The target is a phasin domain-containing protein from Sedimenticola.

Target sequence: MLHRTIPFIFGADTMITAKENLDMIKELSTSSFETARAFGELNLRIWEKMVEKQMETFNLFMDTGIEQMKLSTETKDIKDLSSGQTELAKKFGEALVAKGREGLEVANEARDEYRTLVEKSVNTFTTKVSEVAQKAA

Starting minibinder sequence: DKKEEKLKLILLFFLEMLKEVVKVFKYLFKEARERGGDGGGIFEGFFLFFFLNNFVAALKFMEKPFEKLLEDD

Predicted structure:
């Protein structure tokens, strides 16, 4: 039996003093809160960018639908209607490629930012755990 | 007759839009895989899936104006 298990220590040869335990808990709690805050802020930034791109893409679809409606009501000749629809479909496809590429850029940025934040958080945690382990020696 | 022919052209337009959407998304998914590197583009592919939801929403929005067009004729 190495030590008593009583919560407070009297002449202790414990691995970590009560004060060092409390300081460690406070430091880890602060670091954990800052990490959670950083993830929250990142989530909001990425979400805002995603919403912006989704709104732009939705507007593209809506604008195309509005143009089709105008074409359908203003065009009397079936050949002219068919020709206008083909041109509108091509215009839509080109714009969709452009918006899709903008979306991929947002996705690339998000992936890189999350990776960096995870790596930073892991490094911070492992460093503090290593500090506690060394003090216990 | 003329109302039916106009409806047929409108339906063909939506089929053309669907073809364009499929073609564009095939292209973008391939590009996403190439950009992904380590992850094979999974994150980018998931993001492109949300773009498909915009197509569905736009189709639902346009459904009512086209029904009204049929009704007025």
């Amino acid at each position: 039996m190495l030590h008593r298990t009583i919560p407070f220590i009297f002449g202790a040869d414990t691995m970590i003093t009560a004060k060092e335990n409390l300081d460690m808990i406070k430091e880890l709690s602060t670091s954990s809160f800052e990490t959670a805050r950083a993830f929250g802020e990142l989530n909001l930034r990425i979400w805002e960018k995603m919403v912006e791109k989704q709104m732009e893409t939705f507007n593209l679809f809506m604008d195309t639908g509005i143009e089709q409606m105008k074409l359908s009501t203003e065009t009397k000749d079936i050949k002219d209607l068919s020709s206008g629809q083909t041109e509108l479909a091509k215009k839509f496809g080109e714009a969709l490629v452009a918006k899709g590429r903008e979306g991929l850029e947002v996705a690339n940025e998000a992936r890189d930012e999350y990776r960096t934040l995870v790596e930073k958080s892991v490094n911070t945690f492992t460093t503090k755990v290593s500090e506690v382990a060394q003090k216990a020696a | 007759d003329k109302k039916e022919e106009k409806l047929k052209l409108i339906l063909l337009f939506f089929l053309e839009m669907l073809k364009e959407v499929v073609k564009v998304f095939k292209y973008l998914f391939k590009e996403a895989r190439e950009r992904g590197g380590d992850g094979g583009g999974i994150f980018e592919g998931f993001f492109l899936f949300f773009f498909l939801n915009n197509f569905v929403a736009a189709l639902k929005f346009m459904e009512k104006p086209f029904e009204k067009l049929l009704e007025d004729d």

All structures here are computed, and every statement about binding is a prediction drawn from a modeled interface, not a measurement.

## Mutant 1: Arg35Glu

Arg35Glu leaves predicted affinity about where it was. In the binder's first helix, Arg35 only grazes the target's Leu104, Glu105, Asn108 and Arg111. Glutamate keeps just a faint touch on Asn108, and binder Glu31 loses contact with Leu104. So loosely engaged a side chain can apparently reverse its charge at little cost. The starting design remains the template, the best design so far and the one that receives the next edit.

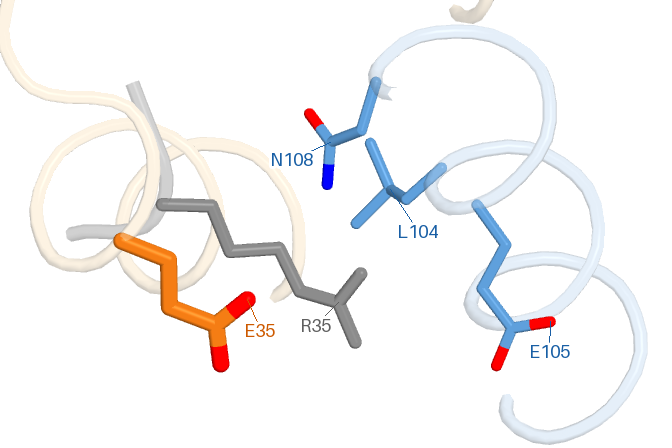
Arg35Glu beside target Leu104, Glu105 and Asn108, with the old side chain in gray, the new one in orange and target residues in blue. Only one of the repeated predictions is pictured each time, with dashes for its possible hydrogen bonds; the text follows the consensus of the predictions, so the two can differ.

## Mutant 2: Ile10Val

With Ile10Val, the predicted stability of the complex is essentially unchanged. Isoleucine and valine both skim the target's Gln68, Ser72 and Gln85 from the first helix. The methyl group removed was probably burying little surface. The template stays as it is.

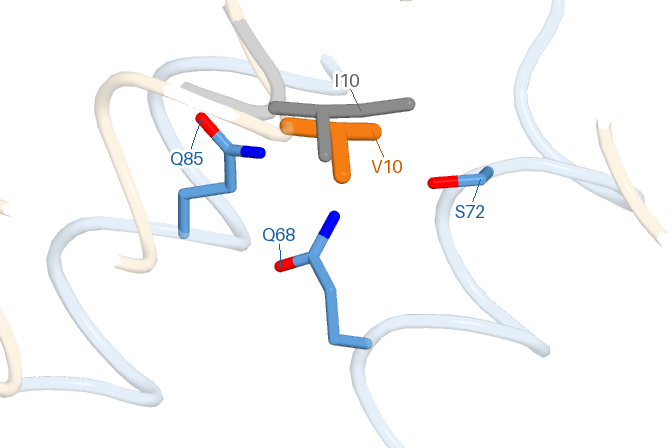
Ile10Val near target Gln68, Ser72 and Gln85.

## Mutant 3: Glu31Leu

Glu31Leu makes no appreciable difference to predicted affinity. Glu31, in the first helix, forms a salt bridge with target Arg101 and rests against Leu104. Leucine gives up the charge pair but lies against both residues, while binder Glu20 gains contact with target Gly93. Arginine has a hydrocarbon stem as well as a charged tip, so nonpolar contact may offset the lost bridge. The edit is not kept.

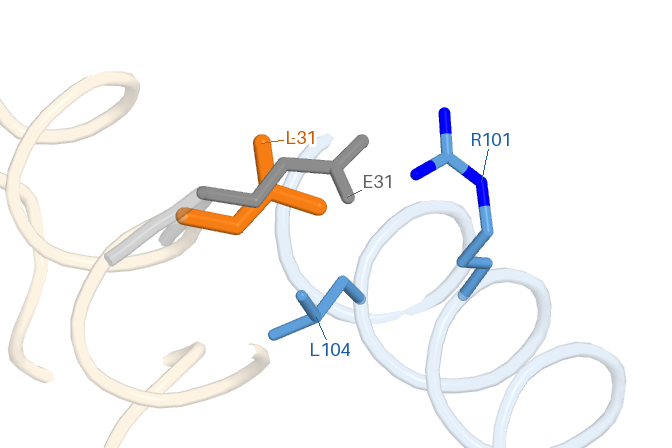
Glu31Leu with target Arg101 and Leu104.

## Mutant 4: Met17Ile

Met17Ile is predicted to stabilize the complex. Methionine, midway along the first helix, touches the target's Thr64 and Phe92. Isoleucine keeps Phe92 and exchanges Thr64 for Ala89, one helical turn from it. A compact, branched side chain may fit this nonpolar patch better, with less flexibility to lose on binding. The gain comes even though binder Tyr27 no longer lies against target Arg101, nor binder Phe47 against Gly103. This mutant becomes the template.

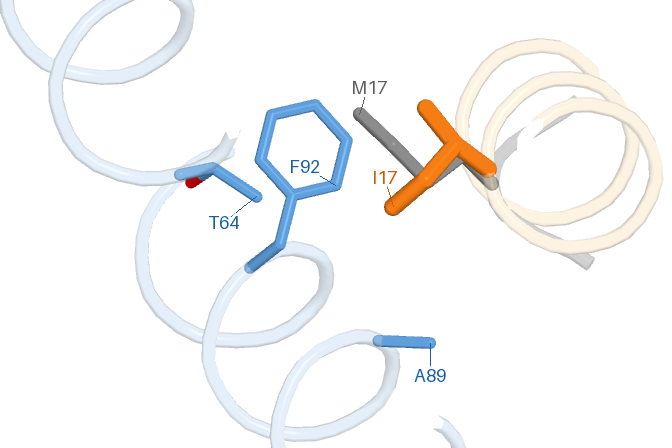
Met17Ile among target Thr64, Ala89 and Phe92.

## Mutant 5: Ile10Tyr

Predicted affinity holds steady with Ile10Tyr. The larger ring makes real contact with target Gln68, which isoleucine only brushed. Binder Glu16 and Phe47 pick up target Ala89 and Gly103, but binder Met62 and Phe66 lose the target's Met62 and Met69. These shifts may cancel. With both a smaller and a larger residue tolerated, position 10 looks peripheral, and the template keeps isoleucine.

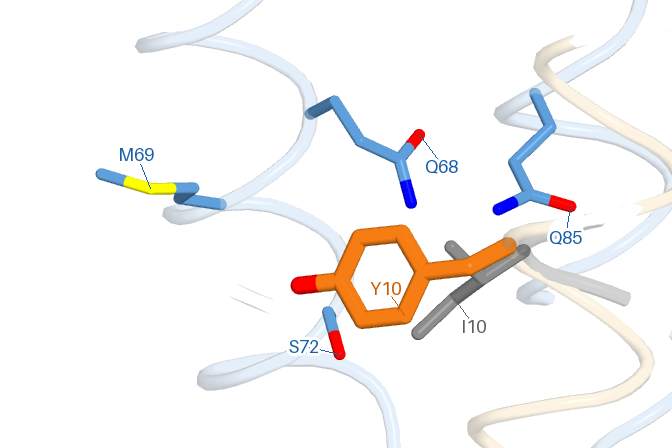
Ile10Tyr near target Gln68, Met69, Ser72 and Gln85.

## Mutant 6: Glu44Lys

Glu44Lys is predicted to destabilize the complex. From the binder's second helix, Glu44 forms a salt bridge with target Arg111 and lies against Leu104 and Ala107. The lysine mutant cannot be placed reliably on the target, so its contacts are unknown. A likely explanation is that it removes the bridge and brings a positive charge toward the arginine. The template retains Glu44.

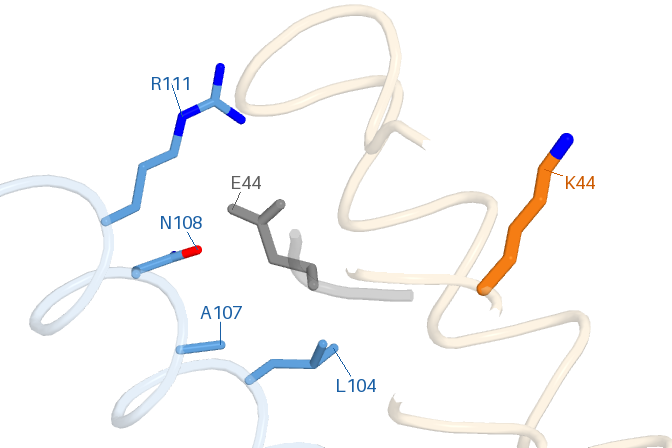
Glu44Lys laid onto the earlier design's pose, with target Leu104, Ala107, Asn108 and Arg111.

## Mutant 7: Phe13Ile

Predicted affinity falls sharply with Phe13Ile. The phenylalanine extends from the first helix to the target's Gln68, Gln85, Leu88 and Ala89, spanning two helical stretches. No dependable binding arrangement emerges with isoleucine. It is hydrophobic too, but shorter and without a flat face, and probably cannot fill the same space. The edit is dropped.

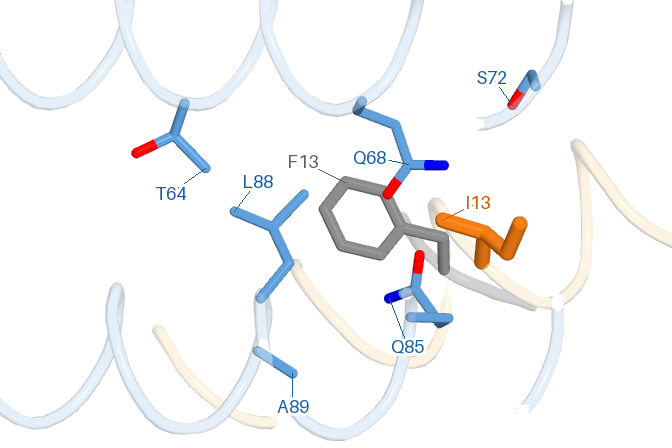
Phe13Ile among target Thr64, Gln68, Ser72, Gln85, Leu88 and Ala89.

## Mutant 8: Glu16Pro

Glu16Pro lowers predicted affinity. Glu16 has only a glancing contact with target Ala89. Proline meets Gln85, and binder Phe13 gains target Ser72, but earlier in the helix Lys6 loses its hydrogen bond to the Ser72 backbone and Leu9 loses target Ile78 and Leu81. Proline lacks the amide hydrogen that a helix needs, so it plausibly distorts the first helix and displaces its start. The template is unchanged.

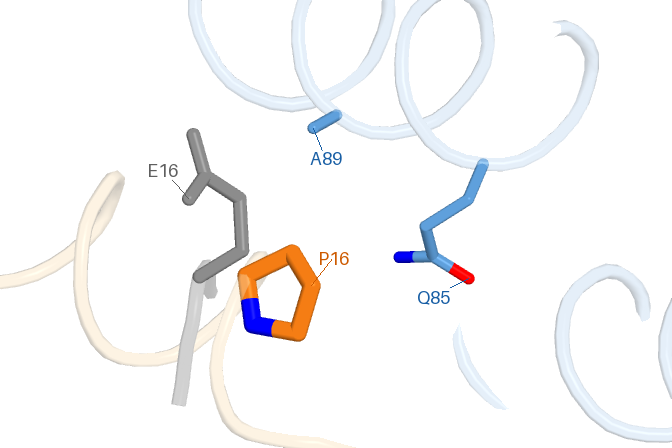
Glu16Pro beside target Gln85 and Ala89.

## Mutant 9: Phe51His

The complex is predicted to be less stable with Phe51His. In the second helix, Phe51 contacts the target's Lys53, Gln54 and Gly103, whereas histidine retains only Lys53. Binder Val24 also loses target Gly93, and a new salt bridge between binder Arg35 and target Glu105 does not make up the difference. The smaller, more polar ring probably covers this surface less well. Phe51 stays.

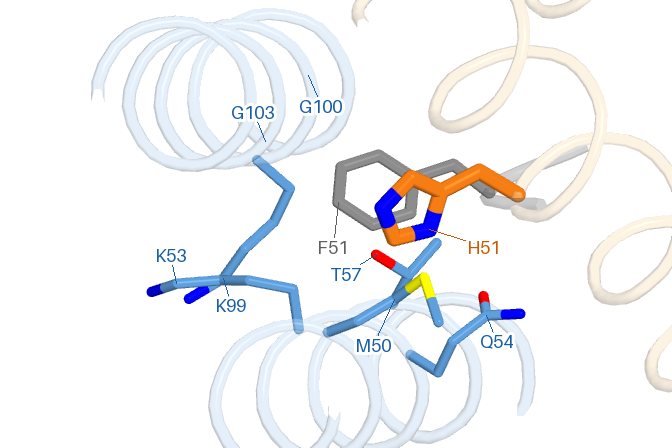
Phe51His among target Met50, Lys53, Gln54, Thr57, Lys99, Gly100 and Gly103.

## Mutant 10: Lys6Leu/Arg35Glu

Lys6Leu/Arg35Glu brings a large fall in predicted affinity. In the template, Lys6 touches target Ser72 and hydrogen-bonds to its backbone, which a leucine side chain cannot do. Arg35 now lies against target Leu104 and Asn108, close to the like-charged Arg101. The mutant's position on the target is too uncertain to read new contacts. Arg35Glu alone was neutral, which casts suspicion on Lys6Leu, but that was on an earlier template and Lys6Leu is not tested alone. Neither edit is kept.

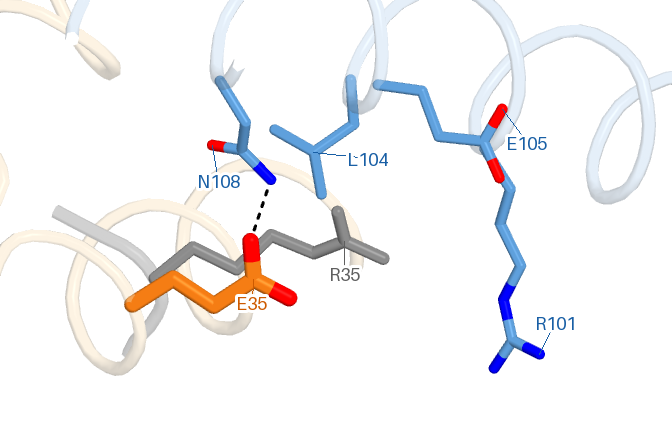
The Arg35Glu edit with target Arg101, Leu104, Glu105 and Asn108.

## Mutant 11: Ala32Leu

Ala32Leu is predicted to weaken the complex. Alanine, in the first helix, scarcely reaches target Leu104, while leucine sits against it. Binder Phe47 gains target Gly103, but Arg35 loses Leu104 and Val24 loses Gly93. Several binder residues already surround Leu104, so added bulk may displace a neighbor more than it adds useful surface. The template keeps alanine.

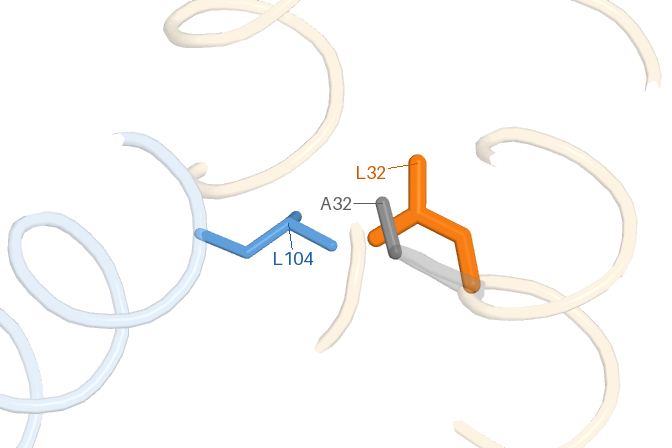
Ala32Leu next to target Leu104.

## Mutant 12: Met62Asn

Met62Asn has little effect on predicted affinity. Late in the second helix, the binder's Met62 touches the target's own Met62. Asparagine only skims that residue and target Phe61 and Gly65, and binder Asn54 loses its hydrogen bond to target Gln54. Neither lost interaction appears to contribute much. The edit is not carried forward.

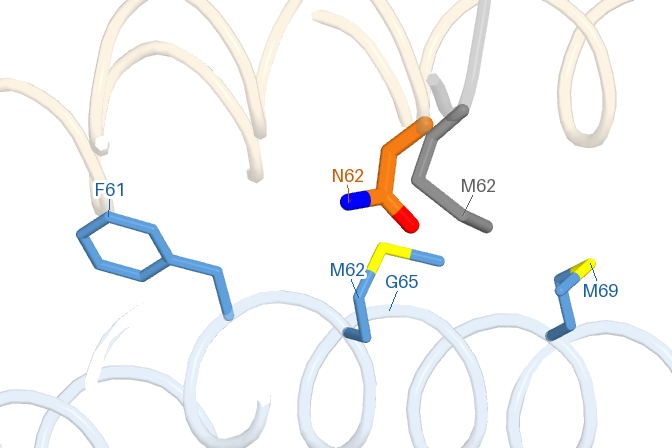
Binder Met62Asn near target Phe61, Met62, Gly65 and Met69.

## Mutant 13: Glu44Val

Predicted affinity drops with Glu44Val. As with lysine here, no trustworthy pose is found to replace the one in which glutamate meets target Leu104, Ala107 and Arg111. Valine is uncharged, so repulsion cannot explain both results. What they share is loss of the salt bridge to Arg111, suggesting that the acid itself matters, although valine's weaker preference for helices may add to the cost. Glu44 remains.

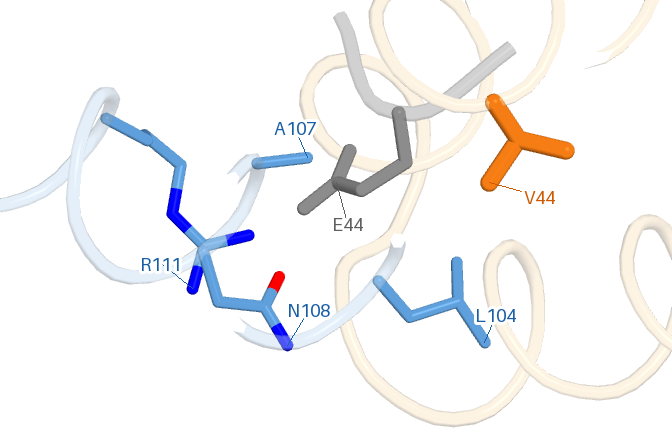
Glu44Val with target Leu104, Ala107, Asn108 and Arg111.

## Mutant 14: Gly39Asp/Asn54Arg

Gly39Asp/Asn54Arg is predicted neither to stabilize nor to destabilize the complex noticeably. Gly39, in the binder's loop, has no consistent target contact, but aspartate forms a salt bridge with Arg111. In the second helix, Asn54 hydrogen-bonds to target Gln54 and touches Thr57, Phe58 and Phe61, while arginine merely rests against Gln54. The binder's Met62 also loses the target's Met62. A gain may be offsetting a loss, but the edits cannot be separated. The template stands.

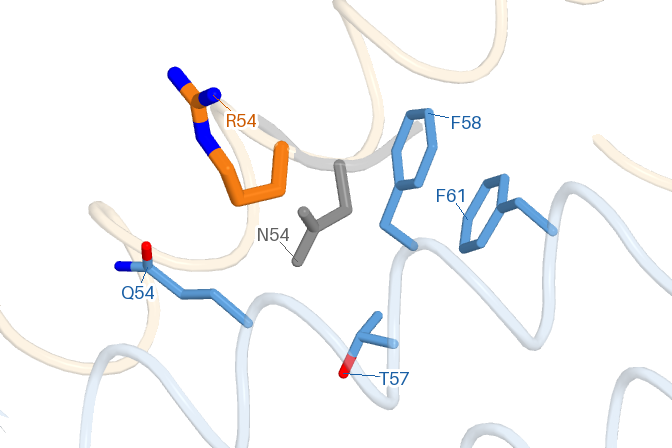
The Asn54Arg edit with target Gln54, Thr57, Phe58 and Phe61.

## Mutant 15: Leu48Lys

With Leu48Lys, predicted affinity falls. Leu48 reaches from the second helix to target Leu104, pairing two nonpolar side chains. The lysine mutant has no reliable placement, so the explanation is tentative: a charged group is costly to shield from water against a leucine. The edit is discarded.

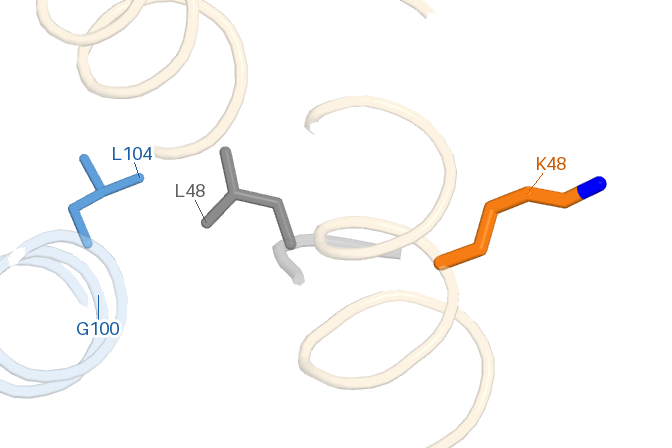
Leu48Lys laid onto the earlier design's pose, with target Gly100 and Leu104.

## Mutant 16: Phe55Asn

With Phe55Asn, predicted affinity rises. Both side chains touch target Phe61 from the second helix, so the direct contact does not explain the gain. Elsewhere, binder Leu59 reaches target Phe61, Glu16 reaches Ala89, and Phe47 takes over Gly103 from Phe51. Removing a bulky ring may let the helices settle more comfortably against the target. This mutant, which also carries Met17Ile, becomes the template.

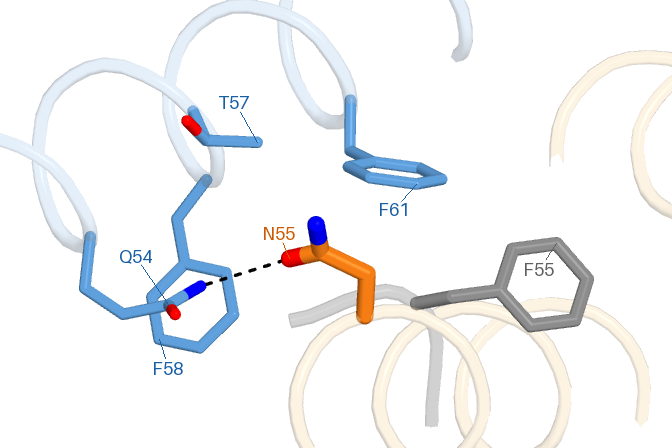
Phe55Asn near target Gln54, Thr57, Phe58 and Phe61.

## Mutant 17: Leu9Asn/Leu59Met

Leu9Asn/Leu59Met is predicted to destabilize the complex greatly. Early in the first helix, Leu9 lies against target Ile78, Leu81 and Ser82, and its backbone hydrogen-bonds to Gln85. Asparagine retains only Leu81 and a hydrogen bond to Gln85. Met59, like Leu59, touches target Phe61. Binder Lys6 no longer rests against target Ser72, Glu16 loses Ala89, and Arg35 loses a hydrogen bond to Asn108. A polar residue on the Ile78 and Leu81 patch is the likelier cause, though neither edit is isolated. Both are dropped.

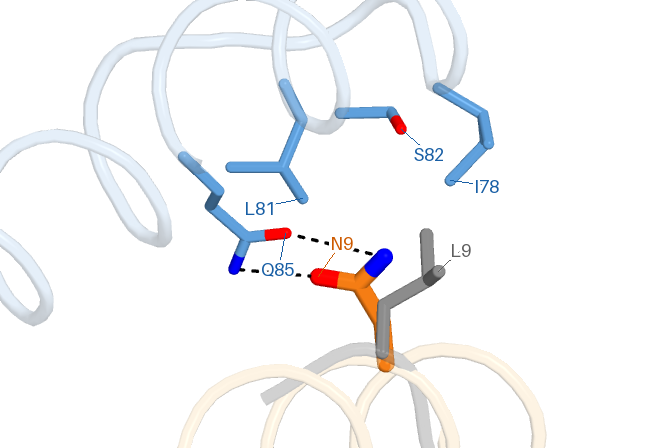
The Leu9Asn edit among target Ile78, Leu81, Ser82 and Gln85.

## Mutant 18: Val21Ile/Leu70Ile

Val21Ile/Leu70Ile raises predicted affinity. At position 21 in the first helix, both residues contact target Phe61 and Phe92, and isoleucine's extra methyl group may fill the space beside the rings more fully. Position 70, near the end of the second helix, has no lasting target contact before or after. Binder Glu5 gains target Ile78 and Phe51 gains Lys99, while Tyr27 loses a hydrogen bond to Arg101. The edits come together, so neither can take the credit alone. Both are kept.

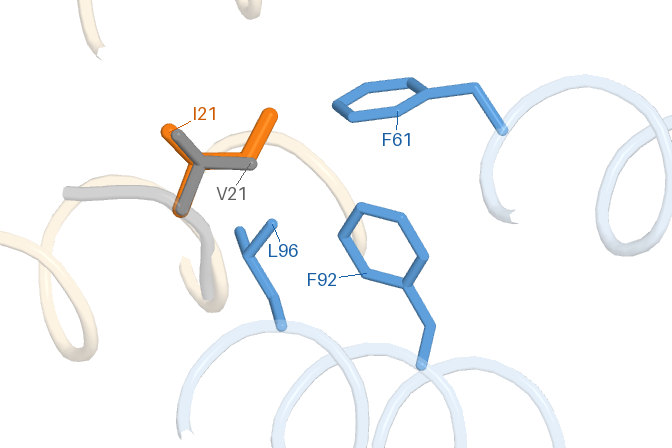
The Val21Ile edit with target Phe61, Phe92 and Leu96.

## What this target wants from a binder

The best design carries Met17Ile/Val21Ile/Phe55Asn/Leu70Ile. Its interface is modeled with confidence, and its predicted affinity is far above that of the starting design.

Final sequence: DKKEEKLKLILLFFLEILKEIVKVFKYLFKEARERGGDGGGIFEGFFLFFFLNNNVAALKFMEKPFEKLIEDD

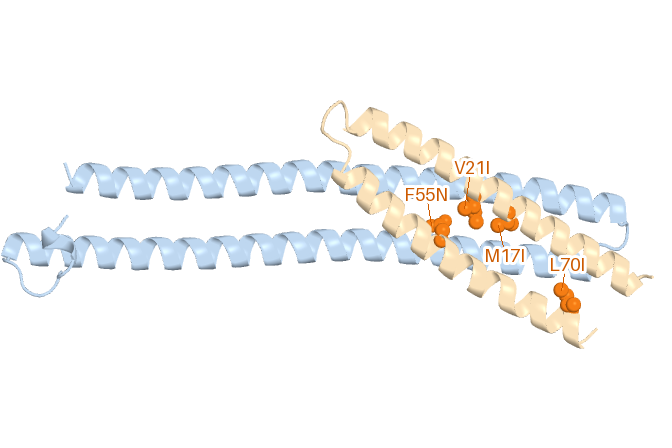
The whole final complex, with the target in pale blue, the binder in pale orange and the side chains that differ from the start as orange spheres.

Along the binder's first helix, the predictions favor a nonpolar stripe with well-matched shapes. Position 13 prefers a large aromatic ring against target Gln68, Gln85 and Leu88, and position 17 a compact, branched side chain against Ala89 and Phe92. Leu9 against target Ile78 and Leu81, Ile21 beside Phe61 and Phe92, and a hydrogen-bond donor at position 6 also look useful, though that evidence comes from paired edits.

In the second helix, the predictions favor an acid at 44 for target Arg111, a hydrophobic residue at 48 for Leu104, and phenylalanine at 51, which finally contacts Gln54, Thr57, Leu96, Lys99 and Gly100. At 55, beside target Phe61, the smaller asparagine does better than phenylalanine. Binder positions 10, 31 and 62 tolerate the replacements tried, as does 35 in the starting design.

The predictions disfavor proline at 16, added bulk at 32, trading the rings at 13 and 51 for smaller side chains, removing the acid at 44, and placing a charge at 48.